The target was a DUF6916 domain-containing protein from Pseudomonadota, possibly a single domain of it. The binder, an antibody Fv, was modelled on a site made of strands and adjoining loops. All structures and binding effects described here were computed, not measured.

Target sequence: MSLTLTQARAALDSGFVLDLTPPLTLWLREVNPVTGPGEAFSMIFHAPAEPALSQQTYRLRHETLGEQWLFLVPLSEGGEGAVYEALFNN

Starting Fv: VH: QVQLVQSGAEVKKPGASVKLSCKASGYDYESRYMNWVRQAPGQGLEWIGRIHTSLGLRSYAQKFQGRATLTADESTSTAYMELSSLRSEDTAVYFCARTEVSDSQIYLEYWGQGTLVTVSS VL: DIQMTQSPSSLSASVGDRVTITCRASQSISSFLNWYQQKPGKAPKLLIYAASTLQSGVPSRFSGSGSGTDFTLTISSLQPEDFATYYCQQSQGIRSTFGQGTKVEIK

In silico complex, binder last:
């Protein structure tokens, strides 16, 4: 059900696909542990600047992890590529 | 519990700059977003900008682009807001507020006490 | 930037009254709408997030509703401690905005 830190690290530099028309691939570029109890971490995705995703939960498909429901927070905008963060507090 | 403690009141002349600080304690400061919000006397809340405190990625309200600069120092758990080319209209209480991300939601749960900046000739 | 328009700007009410405050966004913000209460000389306090979810410790007389562009904060039975200024805030995108505020005063 929820993604583990080990699974996320194994997926570094891989694509997560959002079913837009045309499909949008988000590339996982960082997995950062978060200090605290349990297994908290963040995932940093890079994508083309267009289309710009709003902040919400997206259903993403990954070739080995299957369907993943990720709440994406946009961190950048403008003509450069887009950056999104998903935070896991487990 | 998270506590945000802001630097003390400032008195500035028009044309000067001010740099305010906001120190976080208690909870994990990494992977959090620090917001800055101001309130002129008798006026409403005005969002200035937000910084991702570990990645340094910033966003600003259109009104403040070019004048406000947000920075953060992870080693001291302190965020900073610098506002340049001050005018009398910048007289306000400046708050820091931490974005919380929980259960696919985003909101400002923890606020600092506010710092009064007075701009007068 | 997304504009947030609150209505009314101020109102006078008595203890026990039902109070309704509205907030309208210039474009759809889904349910990324938060409500804050602020008393003079204090920092704002979060009341409601995600349009309708009550923050822990907030009395159940407060409720929120709406999605898209039109949102409402309701206080079912106004109490003496509820005389304050209320703000909505959109938190959908990379840039946030507050409404101009609604001051609730003693009649």
């Amino acid at each position: 059900m929820s993604l583990t830190l080990t699974q996320a690290r194994a997926a570094l530099d891989s694509g997560f696909v959002l079913d837009l028309t045309p499909p949008l691939t988000l590339w996982l570029r960082e997995v950062n542990p978060v200090t605290g109890p349990g297994e908290a971490f963040s995932m940093i995705f890079h994508a083309p600047a267009e289309p710009a995703l709003s902040q919400q939960t997206y259903r993403l498909r990954h070739e080995t992890l299957g369907e993943q429901w990720l709440f994406l927070v946009p961190l950048s905008e403008g003509g450069e590529g887009a950056v999104y963060e998903a935070l896991f507090n487990n | 519990q998270v506590q945000l403690v802001q630097s003390g009141a400032e008195v500035k002349k028009p044309g000067a700059s001010v740099k305010l600080s906001c120190k976080a304690s208690g909870y994990d400061y990494e992977s959090r977003y620090m917001n800055w919000v101001r309130q002129a006397p008798g006026q409403g809340l005005e969002w200035i900008g937000r910084i991702h405190t570990s990645l340094g990625l910033r966003s600003y309200a259109q009104k403040f682009q070019g004048r406000a600069t947000l920075t953060a120092d992870e080693s001291t758990s302190t965020a900073y807001m610098e506002l340049s080319s001050l005018r009398s209209e910048d007289t306000a209480v400046y708050f820091c507020a931490r974005t919380e991300v929980s259960d696919s939601q985003i909101y400002l749960e923890y606020w600092g006490q506010g710092t009064l900046v007075t701009v007068s000739s | 930037d997304i504009q947030m328009t609150q209505s009314p700007s101020s109102l006078s009410a008595s203890v026990g009254d039902r109070v309704t405050i509205t907030c309208r966004a210039s474009q759809s913000i889904s349910s990324f709408l938060n409500w804050y209460q602020q008393k003079p000389g204090k920092a704002p306090k979060l009341l409601i997030y995600a349009a309708s979810t009550l923050q822990s410790g907030v009395p159940s007389r407060f409720s929120g509703s709406g999605s898209g562009t039109d949102f409402t904060l309701t206080i079912s039975s106004l109490q003496p401690e509820d005389f304050a200024t209320y703000y909505c805030q959109q938190s959908q995108g990379i840039r946030s905005t507050f409404g101009q505020g609604t001051k609730v005063e003693i009649k």

Binder residues are marked HC (heavy chain) or LC (light chain) and numbered sequentially along each chain. Initially, the Fv covered hydrophobic target residues I44, F71, V73, L75 and V83, with polar contacts to Q55, T57, E77, E85 and the P74 backbone.

## Step 1: HC D28E and L57P

HC D28 in CDR-H1 grazed target T35, and HC L57 in CDR-H2 lay against target L75 and V83. In short, the pair was predicted to worsen binding, so the starting design remained the current lead. HC E28 reached target P37, but HC P57 lost target V83. Proline may have covered this hydrophobic patch less well.

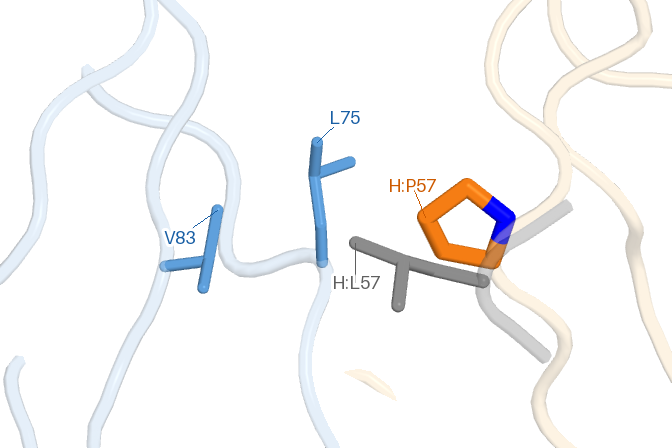
HC L57P is shown with target L75 and V83, with the old side chain gray, the new one orange and target residues blue. These views use one predicted model apiece and draw its polar contacts as dashes; the text follows the consensus of the predictions, so the two can differ.

## Step 2: HC S54R and S104A

HC S54 in CDR-H2 had no stable contact, while HC S104 in CDR-H3 hydrogen-bonded to target T57 and touched F71. With these mutations, predicted affinity rose, and both were carried forward. HC R54 formed a salt bridge with target E30, and HC A104 kept target F71 without the hydrogen bond. The new charge pair was a plausible cause, although neither mutation was tested alone.

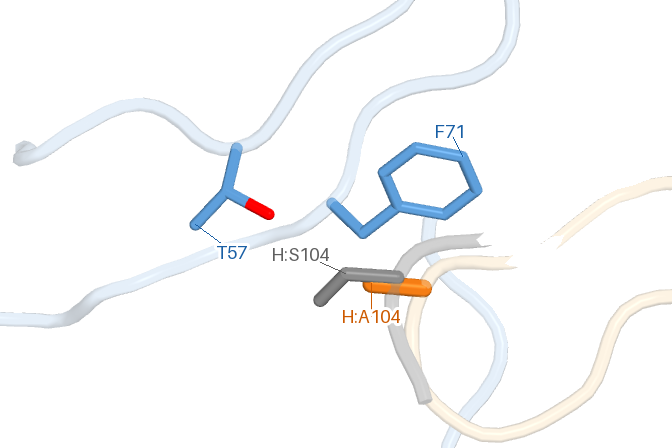
HC S104A is shown with target T57 and F71.

## Step 3: HC R32Y and Y33V

In CDR-H1, HC R32 brushed target V34 and L87, while HC Y33 rested on target V73, L75 and E85 and hydrogen-bonded to E85. This variant of the current lead was predicted to be a far weaker binder. The pose shifted, HC Y32 only grazed target N32, and HC V33 made no lasting contact. Valine probably could not replace tyrosine's reach and hydroxyl.

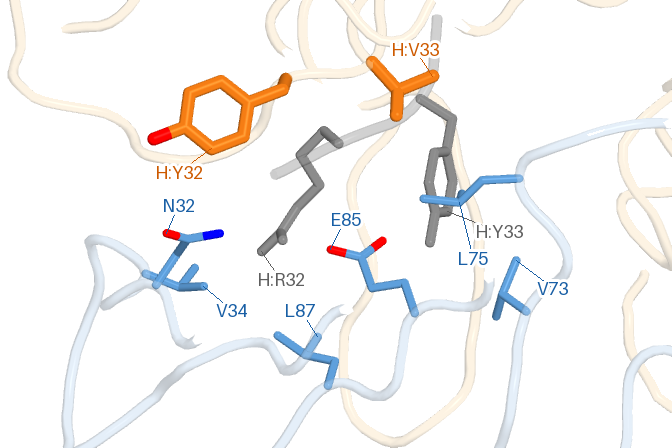
HC Y33V and R32Y are shown with target N32, V34, V73, L75, E85 and L87.

## Step 4: HC Y27S and LC R95K

HC Y27 in CDR-H1 lay against target G36 and P37, and LC R95 in CDR-L3 formed a salt bridge with target E77. The pair appeared detrimental to predicted binding. LC K95 kept the bridge, whereas HC S27 lost contact, suggesting that the missing ring mattered.

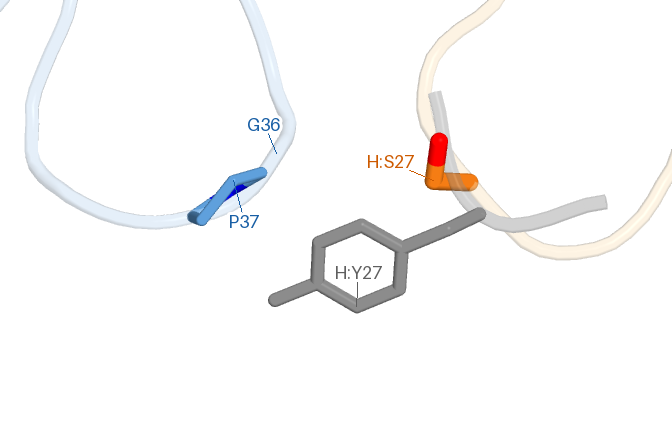
HC Y27S is shown with target G36 and P37.

## Step 5: HC R50E and A104V

HC R50 in CDR-H2 hydrogen-bonded to the target P74 backbone, and HC A104 touched target F71. The prediction, in brief, was much worse binding. No reliable pose emerged, so new contacts could not be assigned. Glutamate cannot donate arginine's hydrogen bond, though crowding by valine was also possible.

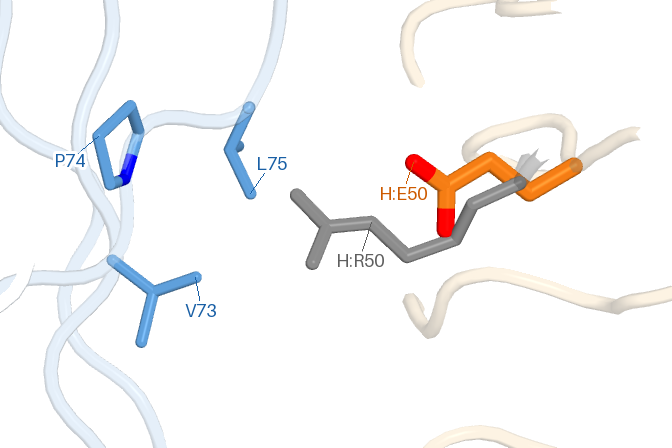
HC R50E is shown with target V73, P74 and L75.

## Step 6: HC H52Y and LC S91R

HC H52 in CDR-H2 touched target L75 and hydrogen-bonded to E85, while the LC S91 backbone in CDR-L3 bonded to target Q55. With these mutations, predicted affinity fell sharply. HC Y52 met target I44 and L75 and LC R91 grazed target Q55, but both hydrogen bonds disappeared. The pose shifted, breaking HC contacts with target F71, V73 and P74, perhaps because the larger side chains did not fit.

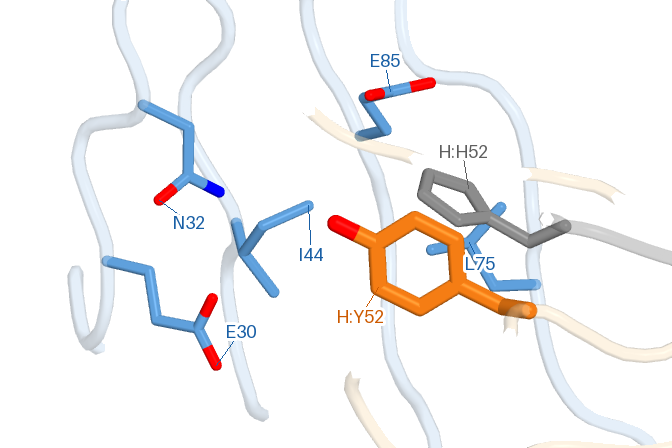
HC H52Y is shown with target E30, N32, I44, L75 and E85.

## Step 7: LC F32H and Q92Y

LC F32 in CDR-L1 rested on target F71, and LC Q92 in CDR-L3 brushed target S54 and Q55. The variant was modelled as a weaker binder than the current lead. LC H32 traded target F71 for a hydrogen bond to the Q55 backbone. LC Y92 packed against and hydrogen-bonded to target S54, adding a backbone bond with Q55. These bonds may not have repaid the lost hydrophobic contact.

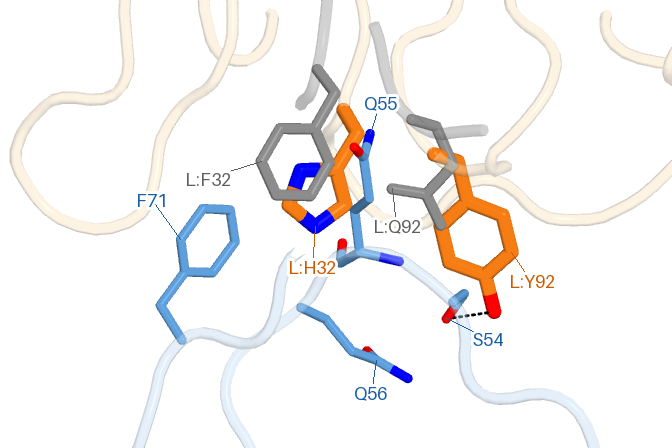
LC Q92Y and F32H are shown with target S54, Q55, Q56 and F71.

## Step 8: HC R32H and L55A

HC R32 lightly touched target V34 and L87, and HC L55 in CDR-H2 covered target I44. These mutations appeared harmful to modelled binding. Neither new residue held a contact, and the HC R54 salt bridge was lost. Gains elsewhere, at target T35 and E85, apparently did not compensate.

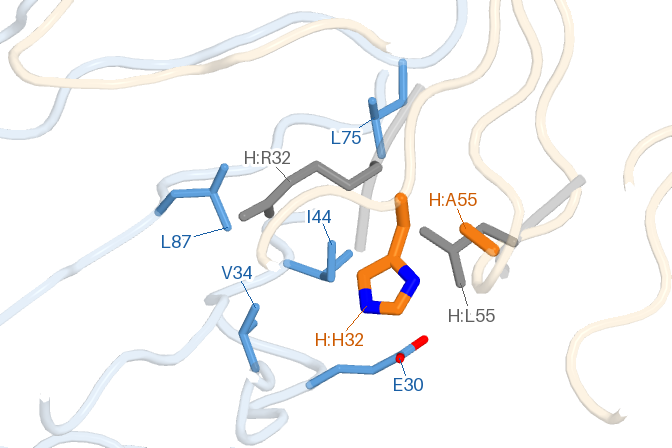
HC R32H and L55A are shown with target E30, V34, I44, L75 and L87.

## Step 9: HC D28E and LC F32M

HC D28 grazed target T35, and LC F32 lay against target F71. In short, little change in binding was predicted, and the current lead was kept. HC E28 packed against target T35 and LC M32 against target Q55 and F71, while other contacts formed at target S54 and Q55. Methionine seemed an adequate hydrophobic substitute. The apparent tolerance of HC D28E also pointed to HC L57P as the liability in step 1.

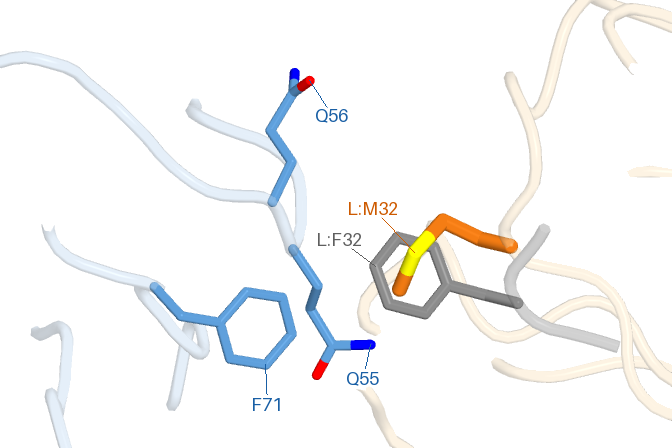
LC F32M is shown with target Q55, Q56 and F71.

## Step 10: HC R54Q and LC F32W

HC R54 paired with target E30, and LC F32 touched target F71. With these mutations, computed affinity dropped steeply. The complex could not be modelled with confidence. Loss of the positive charge, tryptophan's bulk or both may have been responsible.

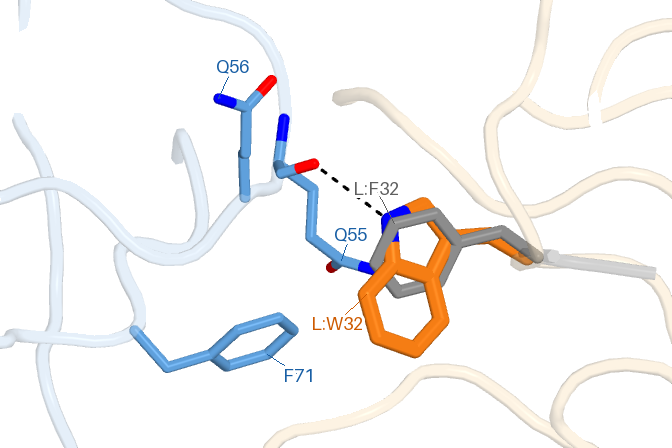
LC F32W is shown with target Q55, Q56 and F71.

## Step 11: HC Y27Q and LC F32Y

HC Y27 covered target G36 and P37, and LC F32 met target F71. This variant was expected to bind far more weakly than the current lead. Its placement was uncertain, so contacts could not explain the result, although removing the HC Y27 ring echoed step 4.

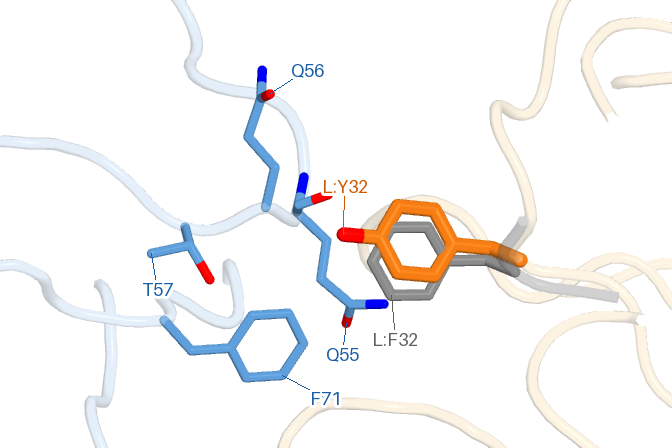
LC F32Y, laid onto the earlier design's pose, is shown with target Q55, Q56, T57 and F71.

## Step 12: HC Y33K and R54K

HC Y33 engaged target V73, L75 and E85, and HC R54 bridged to target E30. The pair appeared highly detrimental to predicted binding. HC K33 formed a salt bridge with target E85 but lost the ring's packing, and HC K54 left target E30 for N32. CDR-H3 contacts rearranged, and the HC R50 hydrogen bond broke. Positive charge alone probably could not replace either original side chain.

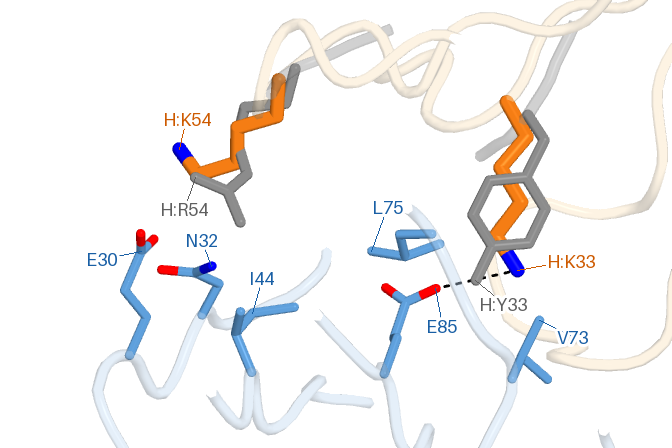
HC Y33K and R54K are shown with target E30, N32, I44, V73, L75 and E85.

## Step 13: HC Y27L and L55Q

HC Y27 rested on target G36 and P37, and HC L55 on target I44. Put briefly, much poorer binding was predicted. HC L27 lost contact, while HC Q55 touched target I44 and L75 and hydrogen-bonded to E30. The HC R54 salt bridge vanished, as did HC V101 packing against target F71. Glutamine may have competed with the arginine, compounding the loss of the ring.

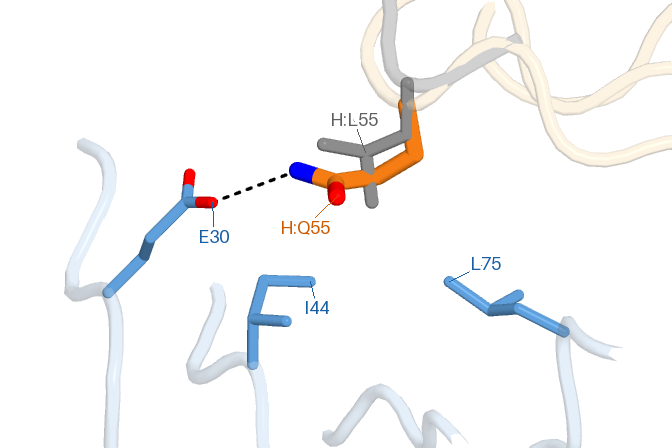
HC L55Q is shown with target E30, I44 and L75.

## Step 14: LC F32Y and I94R

LC F32 touched target F71, and LC I94 in CDR-L3 lay along target L75, S76 and E77. With these mutations, modelled affinity fell. LC Y32 kept target F71 and added Q56 and a bond to the T57 backbone. LC R94 moved to target A52 and P74 and bonded to the S76 backbone. Despite further HC contacts, losing hydrophobic cover along the target loop may have cost more.

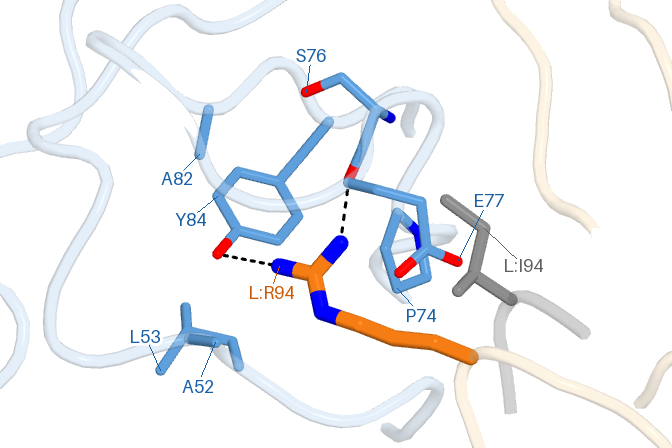
LC I94R is shown with target A52, L53, P74, S76, E77, A82 and Y84.

## Step 15: HC R58S and LC I94L

HC R58 in CDR-H2 grazed target L75, and LC I94 contacted target L75, S76 and E77. The variant was predicted to be a stronger binder and became the current lead. HC S58 had no stable contact, while LC L94 kept the loop contacts and added target P74. Leucine's shape may have fitted better, though removing the arginine could also have helped.

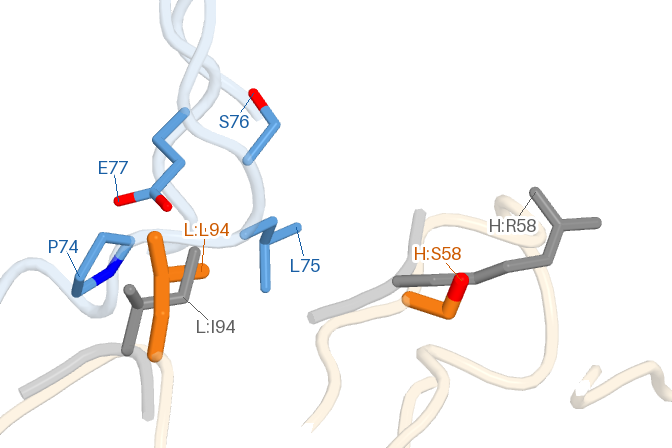
LC I94L and HC R58S are shown with target P74, L75, S76 and E77.

## Step 16: HC Y29D and LC Q92Y

HC Y29 in CDR-H1 had no persistent target contact, and LC Q92 brushed target Q55. The pair appeared very damaging to computed binding. HC D29 made no contact either, LC Y92 again engaged target S54, and HC Y33 lost its packing against target E85. Direct contacts explained little, but aspartate may have unsettled CDR-H1.

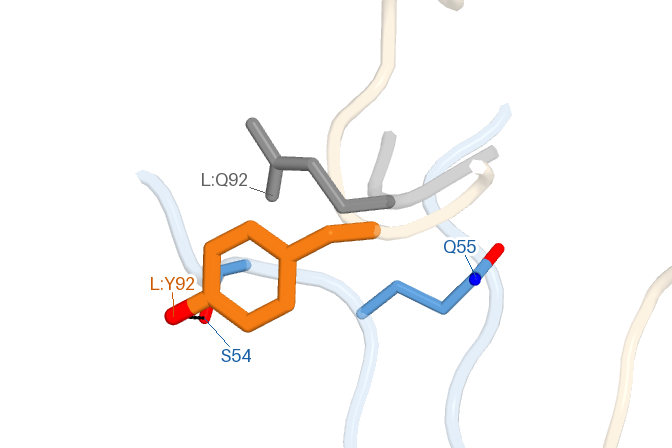
LC Q92Y is shown with target S54 and Q55.

## Step 17: LC S91V and Q92Y

The LC S91 backbone hydrogen-bonded to target Q55, which LC Q92 lightly touched. In brief, worse binding was predicted. LC V91 kept the bond, LC Y92 engaged target S54, and HC S31 gained target V34, so the contacts did not account for the decline.

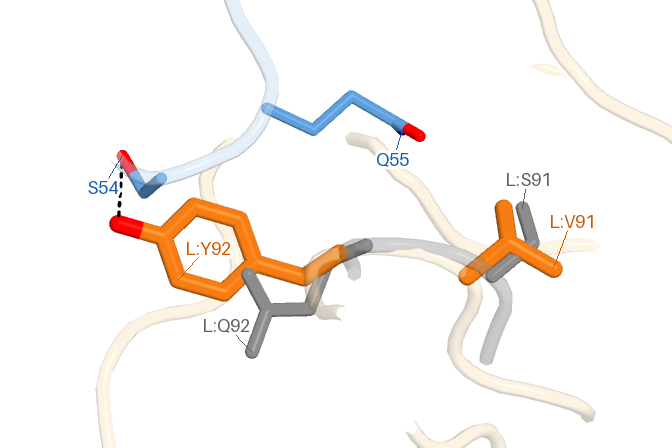
LC Q92Y and S91V are shown with target S54 and Q55.

## Final design and target preferences

The best design came from step 15 and carried HC S54R, R58S and S104A with LC I94L. It was predicted to bind far better than the starting Fv, with a confidently modelled interface.

Final Fv: VH: QVQLVQSGAEVKKPGASVKLSCKASGYDYESRYMNWVRQAPGQGLEWIGRIHTRLGLSSYAQKFQGRATLTADESTSTAYMELSSLRSEDTAVYFCARTEVSDAQIYLEYWGQGTLVTVSS VL: DIQMTQSPSSLSASVGDRVTITCRASQSISSFLNWYQQKPGKAPKLLIYAASTLQSGVPSRFSGSGSGTDFTLTISSLQPEDFATYYCQQSQGLRSTFGQGTKVEIK

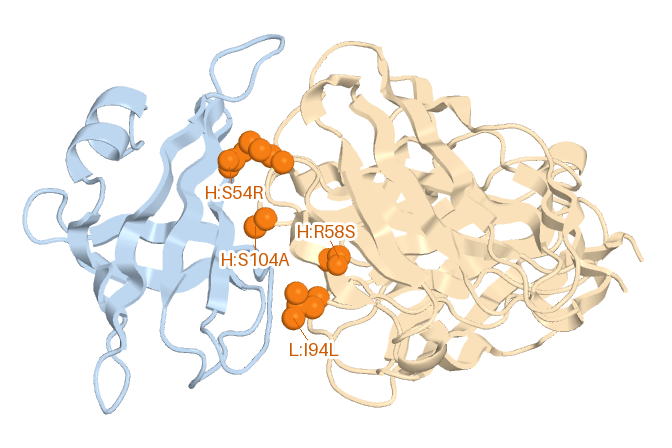
The final complex is shown with the target pale blue, the binder pale orange and side chains that differ from the start as orange spheres.

Because mutations came in pairs, preferences at single positions remained inferences. The predictions favored hydrophobic cover of the target's strands and adjoining loop: HC Y33 on target V73 and L75, HC L55 on target I44, HC L57 on target L75 and V83, and LC L94 along target P74 to E77. Target F71 was covered by HC V101, A104 and I106 and by LC F32, where methionine also seemed acceptable. An aromatic ring appeared preferable at HC position 27.

Around this packing, the predictions favored arginines at HC 54 and LC 95 facing target E30 and E77, respectively. They also favored keeping the hydrogen bonds from HC Y33 and H52 to target E85, from HC R50 to the target P74 backbone, and from the LC S91 backbone to target Q55. They disfavored shrinking the packing residues or making them polar, placing acids at HC 29 or 50, and adding bulk at HC 52 or LC 32, 91 or 92, even where new hydrogen bonds formed.